Student: A leucine near the end of a target helix sits among side chains from two binder helices. What surrounds it? The target is a YlxR family protein from a Chloroflexota bacterium: MTSSHQRPKHIPTRMCISCRSTGAKRGLVRVVRTAEGRVAIDITGKRNGRGAYLCSNPSCWTTALERTSIQSALRLSTFTEEDRATLTSFARTLTLEQPMTSGDVSTRQHGG

The starting design is an 89-residue minibinder: HHEELEAALLMLQEASGSKRELAQELLEYFQKIQRRLEQGGVSPDALFIEMIDKFNEEIRNRGPKFKRLFIRLIQTMFVIFQDFKEANQ

Computed backbone of the complex, before any changes:
């Protein structure tokens, strides 16, 4: 008879609801259902309420907003257009993190 | 939020090198944005996206330290906007 109930508490795995990547260095952004049944961005990860995670890739936010992923993960009764706009405006900040495309045209001197 | 915003602006000015007026311009701009938010008449999310679009090209061409500090500043503004919307629900 094995007694596994004595093991430490299971640590929850954080996973993007769109691409299913886990919480690595890039970080996941938490979205929460508030006590009022609304949706908010939880930048610090400390807000109370049922949460779901999205990675910092803007396409994951587009996918989640186009599907019912957020509604399902947060078990929302209502997903208002105002709350959708909040998530959309936040996702716009993620486009600021995108690197410049290829164009690695360094006209700088190469020492070697 | 004021202290966080001012601290981030000072760090951003140091990261931009010789552009000492940049932090002051950004502070004045964010104060205008906050006043527009409080006055109403514009969707908070539309106003926030307007702010992002204004700086998008400039920030993309900056170095990684500047970019990280600016994004922290923008996300501080996002929290201010979100808190405003929640208080007015």
């Amino acid at each position: 008879m094995t007694s596994s109930h004595q093991r430490p508490k299971h640590i929850p795995t954080r996973m993007c609801i769109s691409c299913r990547s886990t919480g690595a260095k890039r970080g996941l952004v938490r979205v929460v259902r508030t006590a009022e049944g609304r949706v908010a961005i939880d930048i610090t990860g400390k807000r109370n309420g049922r949460g779901a995670y999205l990675c910092s890739n803007p396409s994951c936010w587009t996918t989640a907003l186009e599907r019912t992923s957020i509604q399902s993960a947060l078990r929302l009764s209502t997903f208002t257009e105002e709350d959708r706009a909040t998530l959309t405006s936040f996702a716009r900040t993620l486009t600021l993190e995108q690197p410049m495309t290829s164009g690695d045209v360094s006209t700088r001197q190469h020492g070697g | 939020h004021h202290e966080e915003l001012e601290a981030a602006l000072l760090m951003l000015q140091e990261a931009s090198g010789s552009k000492r007026e940049l932090a002051q311009e950004l502070l004045e701009y964010f104060q205008k944005i906050q006043r527009r938010l409080e006055q109403g008449g514009v969707s908070p999310d539309a106003l926030f996206i307007e702010m992002i679009d204004k700086f998008n090209e400039e920030i993309r061409n900056r170095g990684p330290k500047f970019k990280r500090l600016f994004i922290r500043l923008i996300q501080t503004m996002f929290v201010i906007f979100q808190d405003f919307k929640e208080a007015n629900q």

Tutor: That is the target's Leu96. Binder helix 3 runs along target Ser89, Arg92 and Leu96, while helix 4 also reaches Phe90 and the strand at Ile41. Every structure and effect here comes from a computed prediction of the interface, not a measurement.

Student: What does D45N do in the first round?

Tutor: It is predicted to be harmful. Binder Asp45, on helix 3, rests against target Ala85 and hydrogen bonds to Ser89. Asparagine keeps that bond and adds one to target Thr86, while binder Lys85 pairs with target Glu82 but nears the like-charged Arg38. These mixed changes leave the cause unclear.

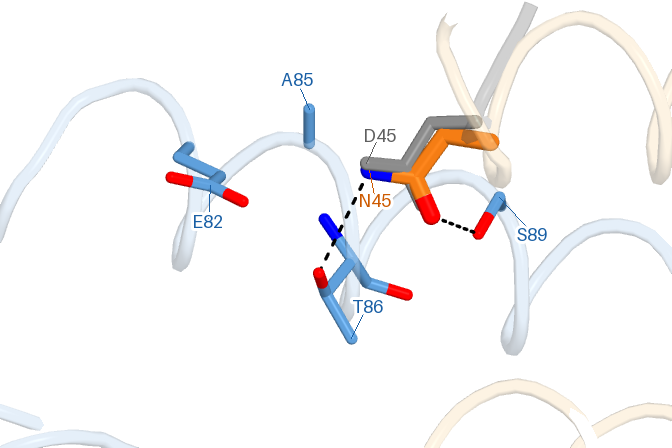
D45N near target Ala85, Thr86 and Ser89, with the old side chain gray, the new one orange and target residues blue. The close-ups each come from a single predicted structure, whose polar contacts are dashed; a bond that most other predictions lack is treated as absent in the text.

Student: And I52V with I74L?

Tutor: The modelled interface improves, and both mutations enter the best design so far. On binder helix 3, the smaller Val52 keeps target Arg92 and Leu96 and adds Thr93. On helix 4, Leu74 only grazes Thr93 and Leu96, where isoleucine sat snugly. The helices may settle together better, but neither mutation can be credited alone.

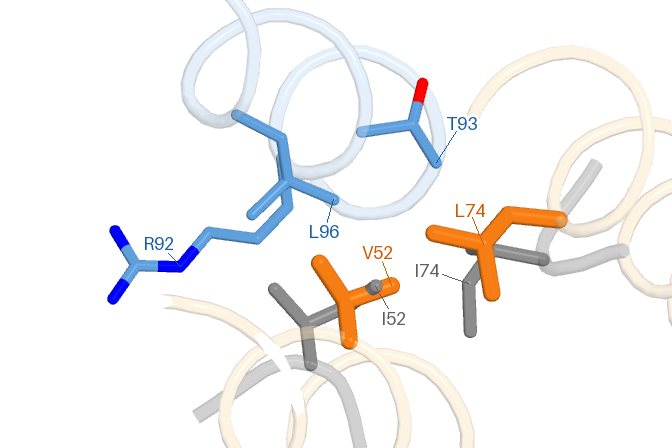
I52V and I74L beside target Arg92, Thr93 and Leu96.

Student: What about I49V and K85F?

Tutor: The modelled interface deteriorates sharply, leaving no reliable placement for the binder. Its Ile49 lay against target Ser89 and Arg92, and its Lys85 hydrogen bonded to target Thr86. Valine has less reach and phenylalanine cannot make that bond, so either could be responsible.

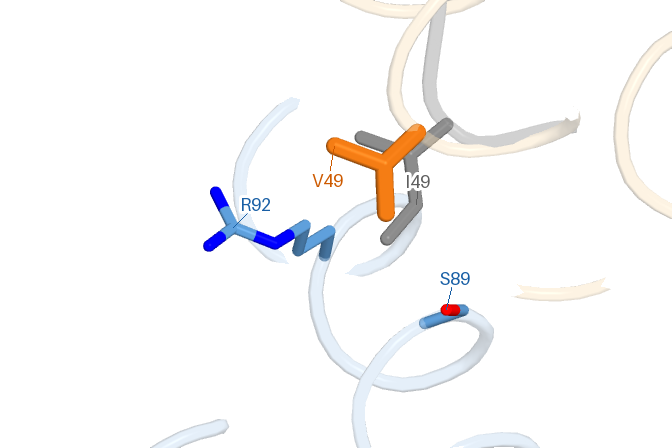
I49V with target Ser89 and Arg92.

Student: How do D45A and F48L fare?

Tutor: They are predicted to be very harmful, and the docking becomes uncertain. Alanine cannot reproduce binder Asp45's bond to target Ser89, and leucine replaces a ring that covered Ser89 and Thr93. Together they may loosen this end of helix 3.

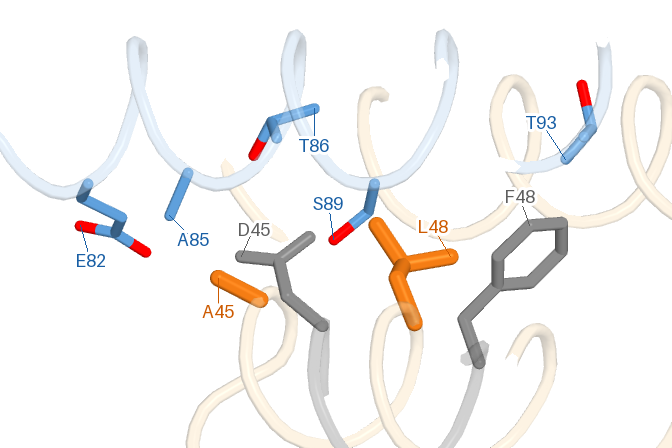
D45A and F48L near target Ala85, Ser89 and Thr93.

Student: What happens with K67I and F78K on helix 4?

Tutor: The modelled interface deteriorates greatly, and the binder sits differently. Its Phe78 nestled among target Ile41, Thr86 and Phe90, whereas lysine merely brushes Thr44 and Lys46. Binder position 67 goes from skimming target Leu96 to resting on Thr93. A charge probably suits the ring's largely nonpolar site poorly, though the mutations are not separated.

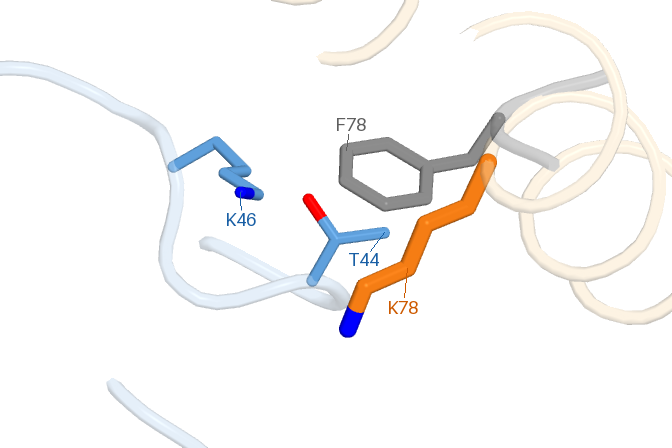
F78K near target Thr44 and Lys46, with the old binder laid onto the new pose.

Student: And D53E with R60I?

Tutor: That pair is predicted to be strongly harmful. Binder Asp53 formed a salt bridge with target Arg92, and binder Arg60 grazed target Met100. Neither replacement holds a steady contact, and binder Asp45 also lets go. Glutamate keeps the charge, so its extra length may spoil the geometry.

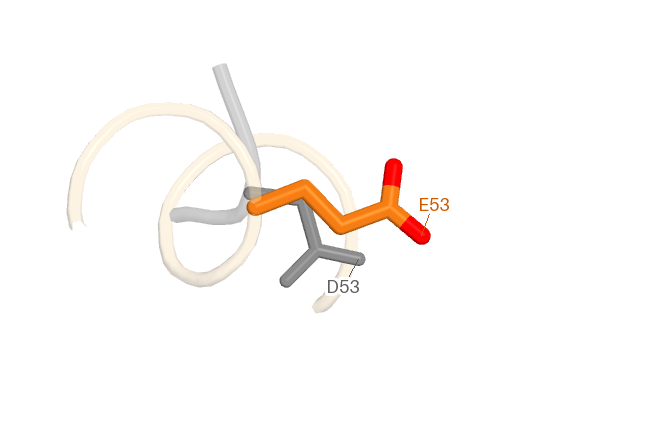
D53E, with the old binder laid onto the new pose.

Student: What does V52T do alone?

Tutor: The modelled interface deteriorates badly. Binder Val52 touched target Arg92, Thr93 and Leu96, but threonine retains only Arg92, and binder Asp45 and Ile49 lose packing too. The two side chains are similar in shape, which suggests that a hydroxyl is unwelcome in this nonpolar spot.

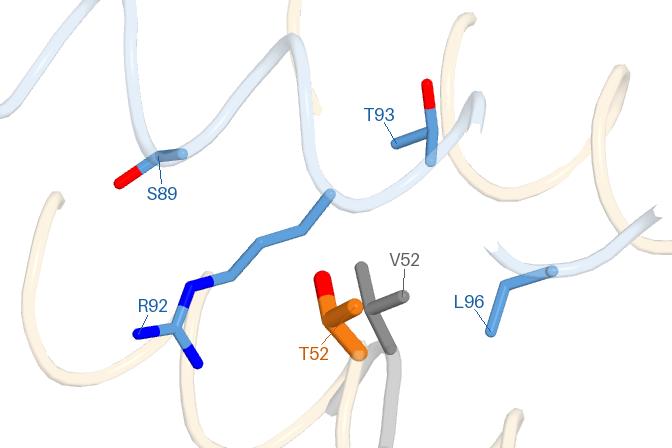
V52T with target Ser89, Arg92, Thr93 and Leu96.

Student: Suppose D45N comes with F78H?

Tutor: The combination is predicted to be harmless but no better, so it is not kept. Binder His78 gives up target Ile41, stays against Phe90, and hydrogen bonds to Ser89 and the backbone of Thr86 and Phe90. Binder Asn45 again bonds to target Thr86 and Ser89. Since D45N was harmful in the starting design, this polar ring may be compensating.

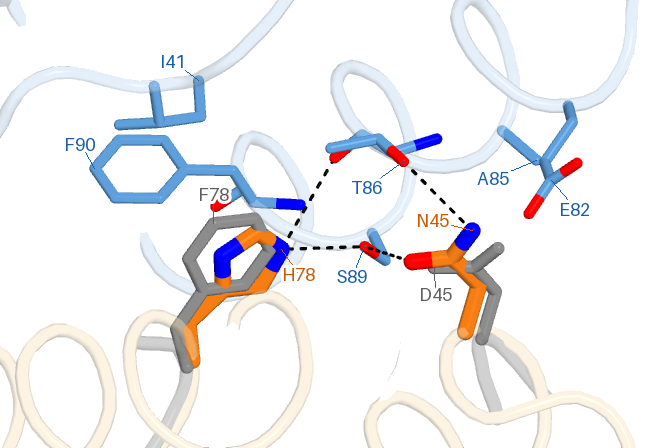
F78H and D45N among target Ile41, Thr86, Ser89 and Phe90.

Student: What about K67R?

Tutor: It is predicted to be helpful and joins the best design so far. Binder Lys67 hardly reached target Leu96. Arginine hydrogen bonds to the backbone of Leu96 and Glu97 and lies against Glu97 and Pro99. Binder Arg60 also gains backbone bonds to target Gln98 and Pro99, and meets Leu96 as binder Ile59 leaves it. Arginine's broad, hydrogen-donating tip plausibly suits the free carbonyls where a helix ends.

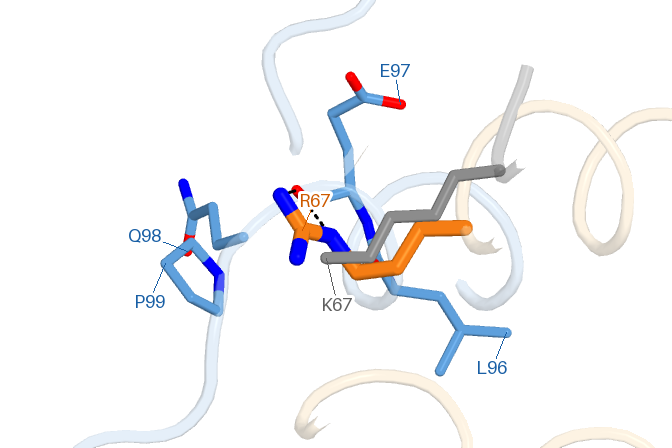
K67R beside target Leu96, Glu97, Gln98 and Pro99.

Student: How does the round with R68E and L74M go?

Tutor: The modelled interface deteriorates markedly. Binder position 68 loses a faint contact with target Glu97, while binder Met74 skims the target much as leucine did. Binder Arg60 loses its hold on target Leu96 and Pro99. Repulsion between the new glutamate and Glu97 is one possible cause.

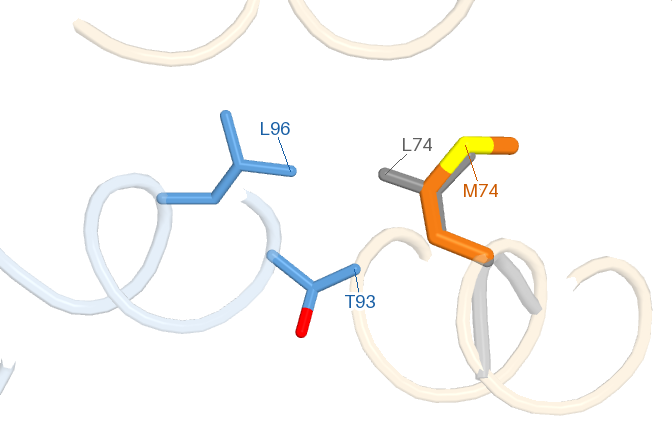
L74M with target Thr93 and Leu96.

Student: And I71N?

Tutor: This mutation is predicted to be very harmful. Ile71, on binder helix 4, leaned on target Leu96 and Glu97. Asparagine hydrogen bonds to Glu97 but leaves Leu96, as do binder Val52 and Arg60. Although binder Ile59 and Leu74 move against that leucine, they apparently cannot replace the original nonpolar fit.

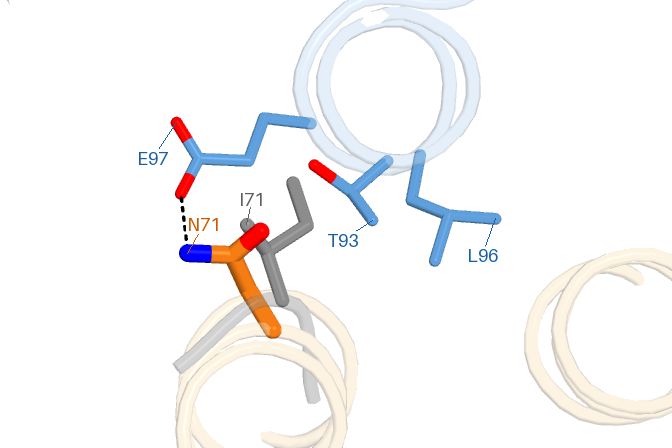
I71N near target Thr93, Leu96 and Glu97.

Student: What comes of N56V with F78M?

Tutor: The modelled interface deteriorates severely, and the binder shifts. Its position 56 still touches target Leu96, while its Met78 keeps target Ile41 and Phe90 but trades Thr86 for Ile43. Binder Asp45 abandons target Ala85 and Ser89 for a salt bridge with Arg38. A flexible chain may locate the binder less precisely than a ring, though valine could contribute.

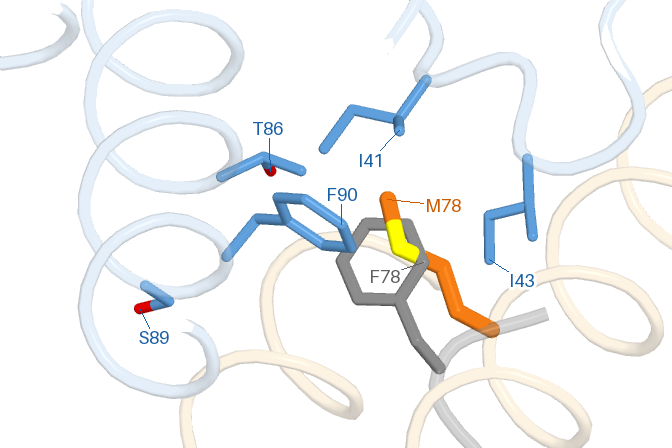
F78M among target Ile41, Ile43, Thr86 and Phe90.

Student: And R60F with F78Y?

Tutor: Together they are predicted to be highly harmful, and no dependable pose emerges. Phenylalanine cannot make binder Arg60's bonds to the backbone of target Thr95, Gln98 and Pro99. Tyrosine adds a hydroxyl that might crowd the site by target Ile41 and Phe90.

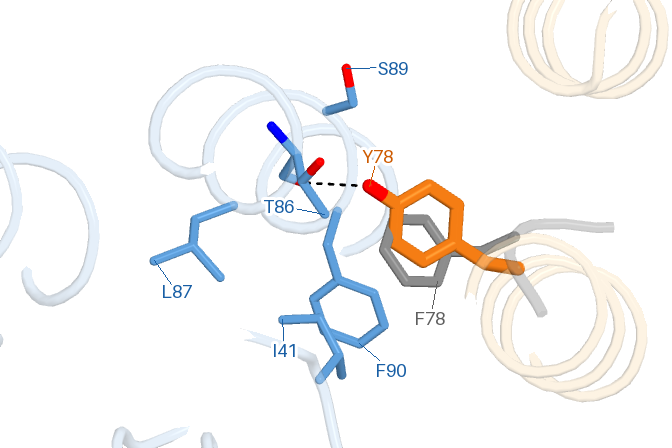
F78Y with target Ile41, Thr86, Leu87 and Phe90.

Student: What does F70W do?

Tutor: The modelled interface deteriorates a great deal. Phe70, on binder helix 4, only brushed target Leu96, and tryptophan makes no lasting contact. Yet the distant binder Asp45 loses target Ala85 and Ser89. The local contacts do not explain this; perhaps the larger ring disturbs the binder's own packing.

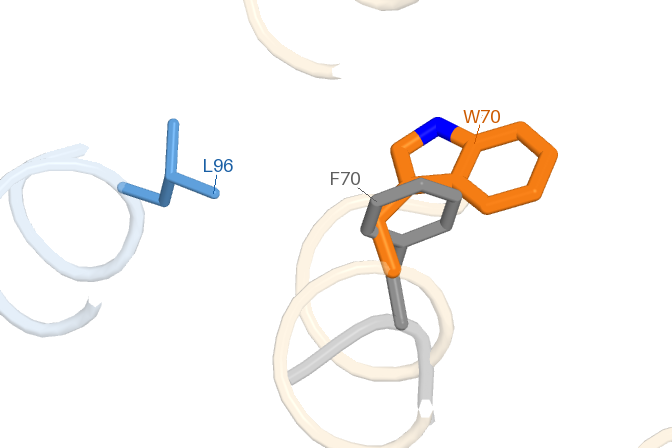
F70W beside target Leu96.

Student: How about R60N and V79M?

Tutor: They are predicted to be harmless, without a gain, and are not carried forward. Binder Asn60 loses arginine's bonds to the target backbone, while binder Ile59 returns to target Leu96. Binder Met79 touches target Ile43, as valine did. Arg60's network therefore looks dispensable, unless methionine offsets its loss.

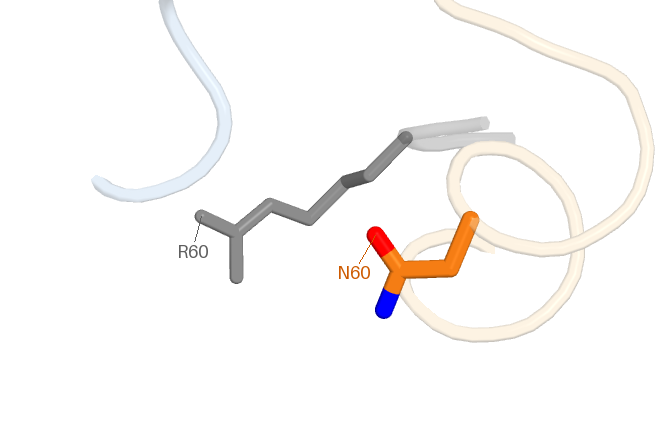
R60N, with the old binder laid onto the new pose.

Student: And E57S with Q89H?

Tutor: The modelled interface is essentially unchanged, so the best design so far stays. Serine drops binder Glu57's contact with target Met100, and histidine at the binder's tip grazes target Arg38 as glutamine did. These edge positions seem to contribute little.

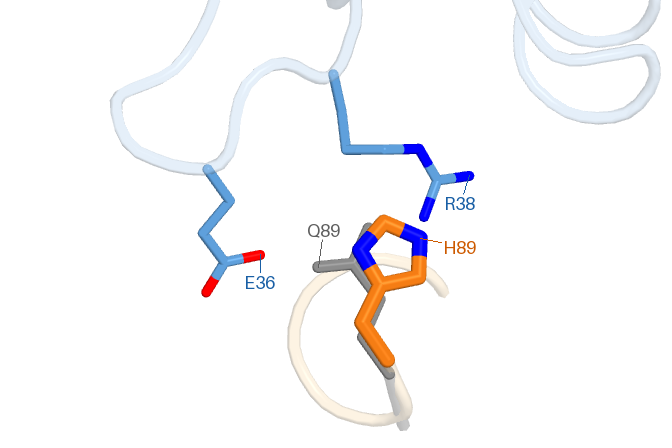
Q89H near target Glu36 and Arg38.

Student: What happens with D45I and E57L?

Tutor: They are predicted to be very harmful. Binder Ile45 sits against target Ala85 and Thr86 without a bond to Ser89, and binder Leu57 loses target Met100. Losing Met100 was tolerated in the previous round, so suspicion falls on position 45, without proof.

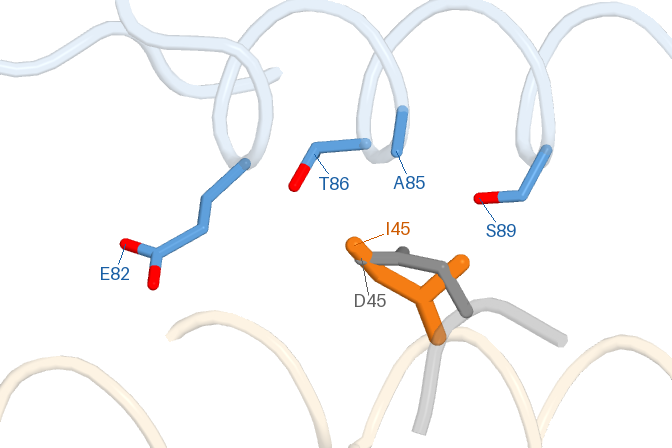
D45I with target Glu82, Ala85, Thr86 and Ser89.

Student: What about D53G and K85L?

Tutor: The modelled interface deteriorates drastically, with no trustworthy arrangement of the chains. The binder loses the groups that paired with target Arg92 and hydrogen bonded to Thr86. Glycine may also destabilize helix 3.

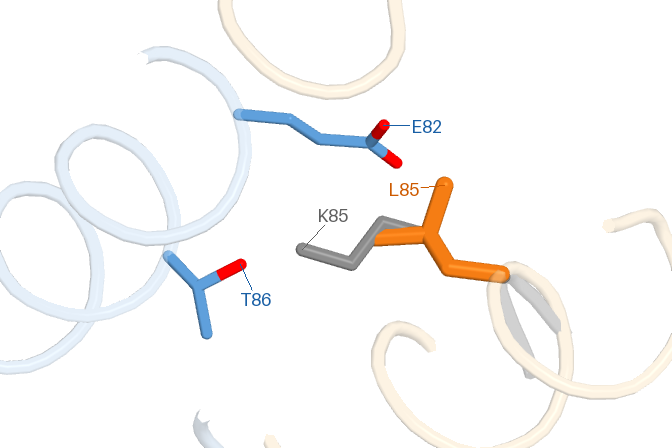
K85L near target Glu82 and Thr86, with the variant laid onto the earlier design's pose.

Student: And F48I with F78Y?

Tutor: This pair is predicted to be severely harmful, leaving the binder's position unresolved. Isoleucine removes the ring over target Ser89 and Thr93, and tyrosine again alters the ring facing Ile41 and Phe90. Tyrosine never appears alone, so its share is uncertain.

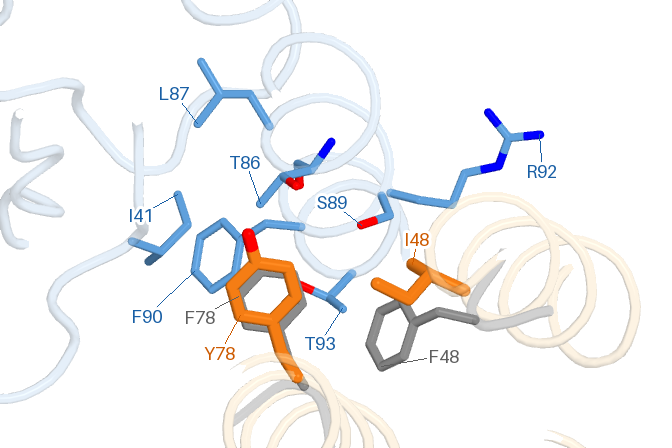
F78Y and F48I near target Ile41, Ser89, Phe90 and Thr93, with the variant laid onto the earlier design's pose.

Student: Which design comes out best overall?

Tutor: The one carrying I52V, I74L and K67R, whose modelled interface is confident and improves on the start: HHEELEAALLMLQEASGSKRELAQELLEYFQKIQRRLEQGGVSPDALFIEMVDKFNEEIRNRGPKFRRLFIRLLQTMFVIFQDFKEANQ

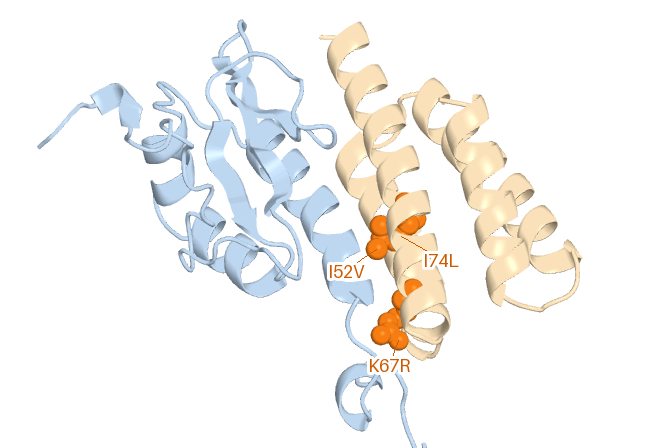
The final complex, with the target pale blue, the binder pale orange and the side chains changed by I52V, I74L and K67R as orange spheres.

Student: So what does this target want from a binder?

Tutor: The predictions favor nonpolar side chains at binder positions 52 and 71 around target Leu96, and arginine at binder position 67 to bond with the backbone where that target helix ends. Single mutations support each of these.

Paired mutations suggest keeping binder Phe48 over target Ser89 and Thr93, and a compact ring at binder position 78 against target Phe90: phenylalanine, or possibly histidine. They also point to retaining binder Asp53 for target Arg92 and binder Lys85 for target Thr86. At binder position 45, aspartate is the favored partner for target Ser89.

Binder positions 57, 60, 79 and 89 appear to tolerate some changes. The predictions argue against polar replacements at 52 or 71, tryptophan at 70 and, less certainly, lysine, methionine or tyrosine at 78.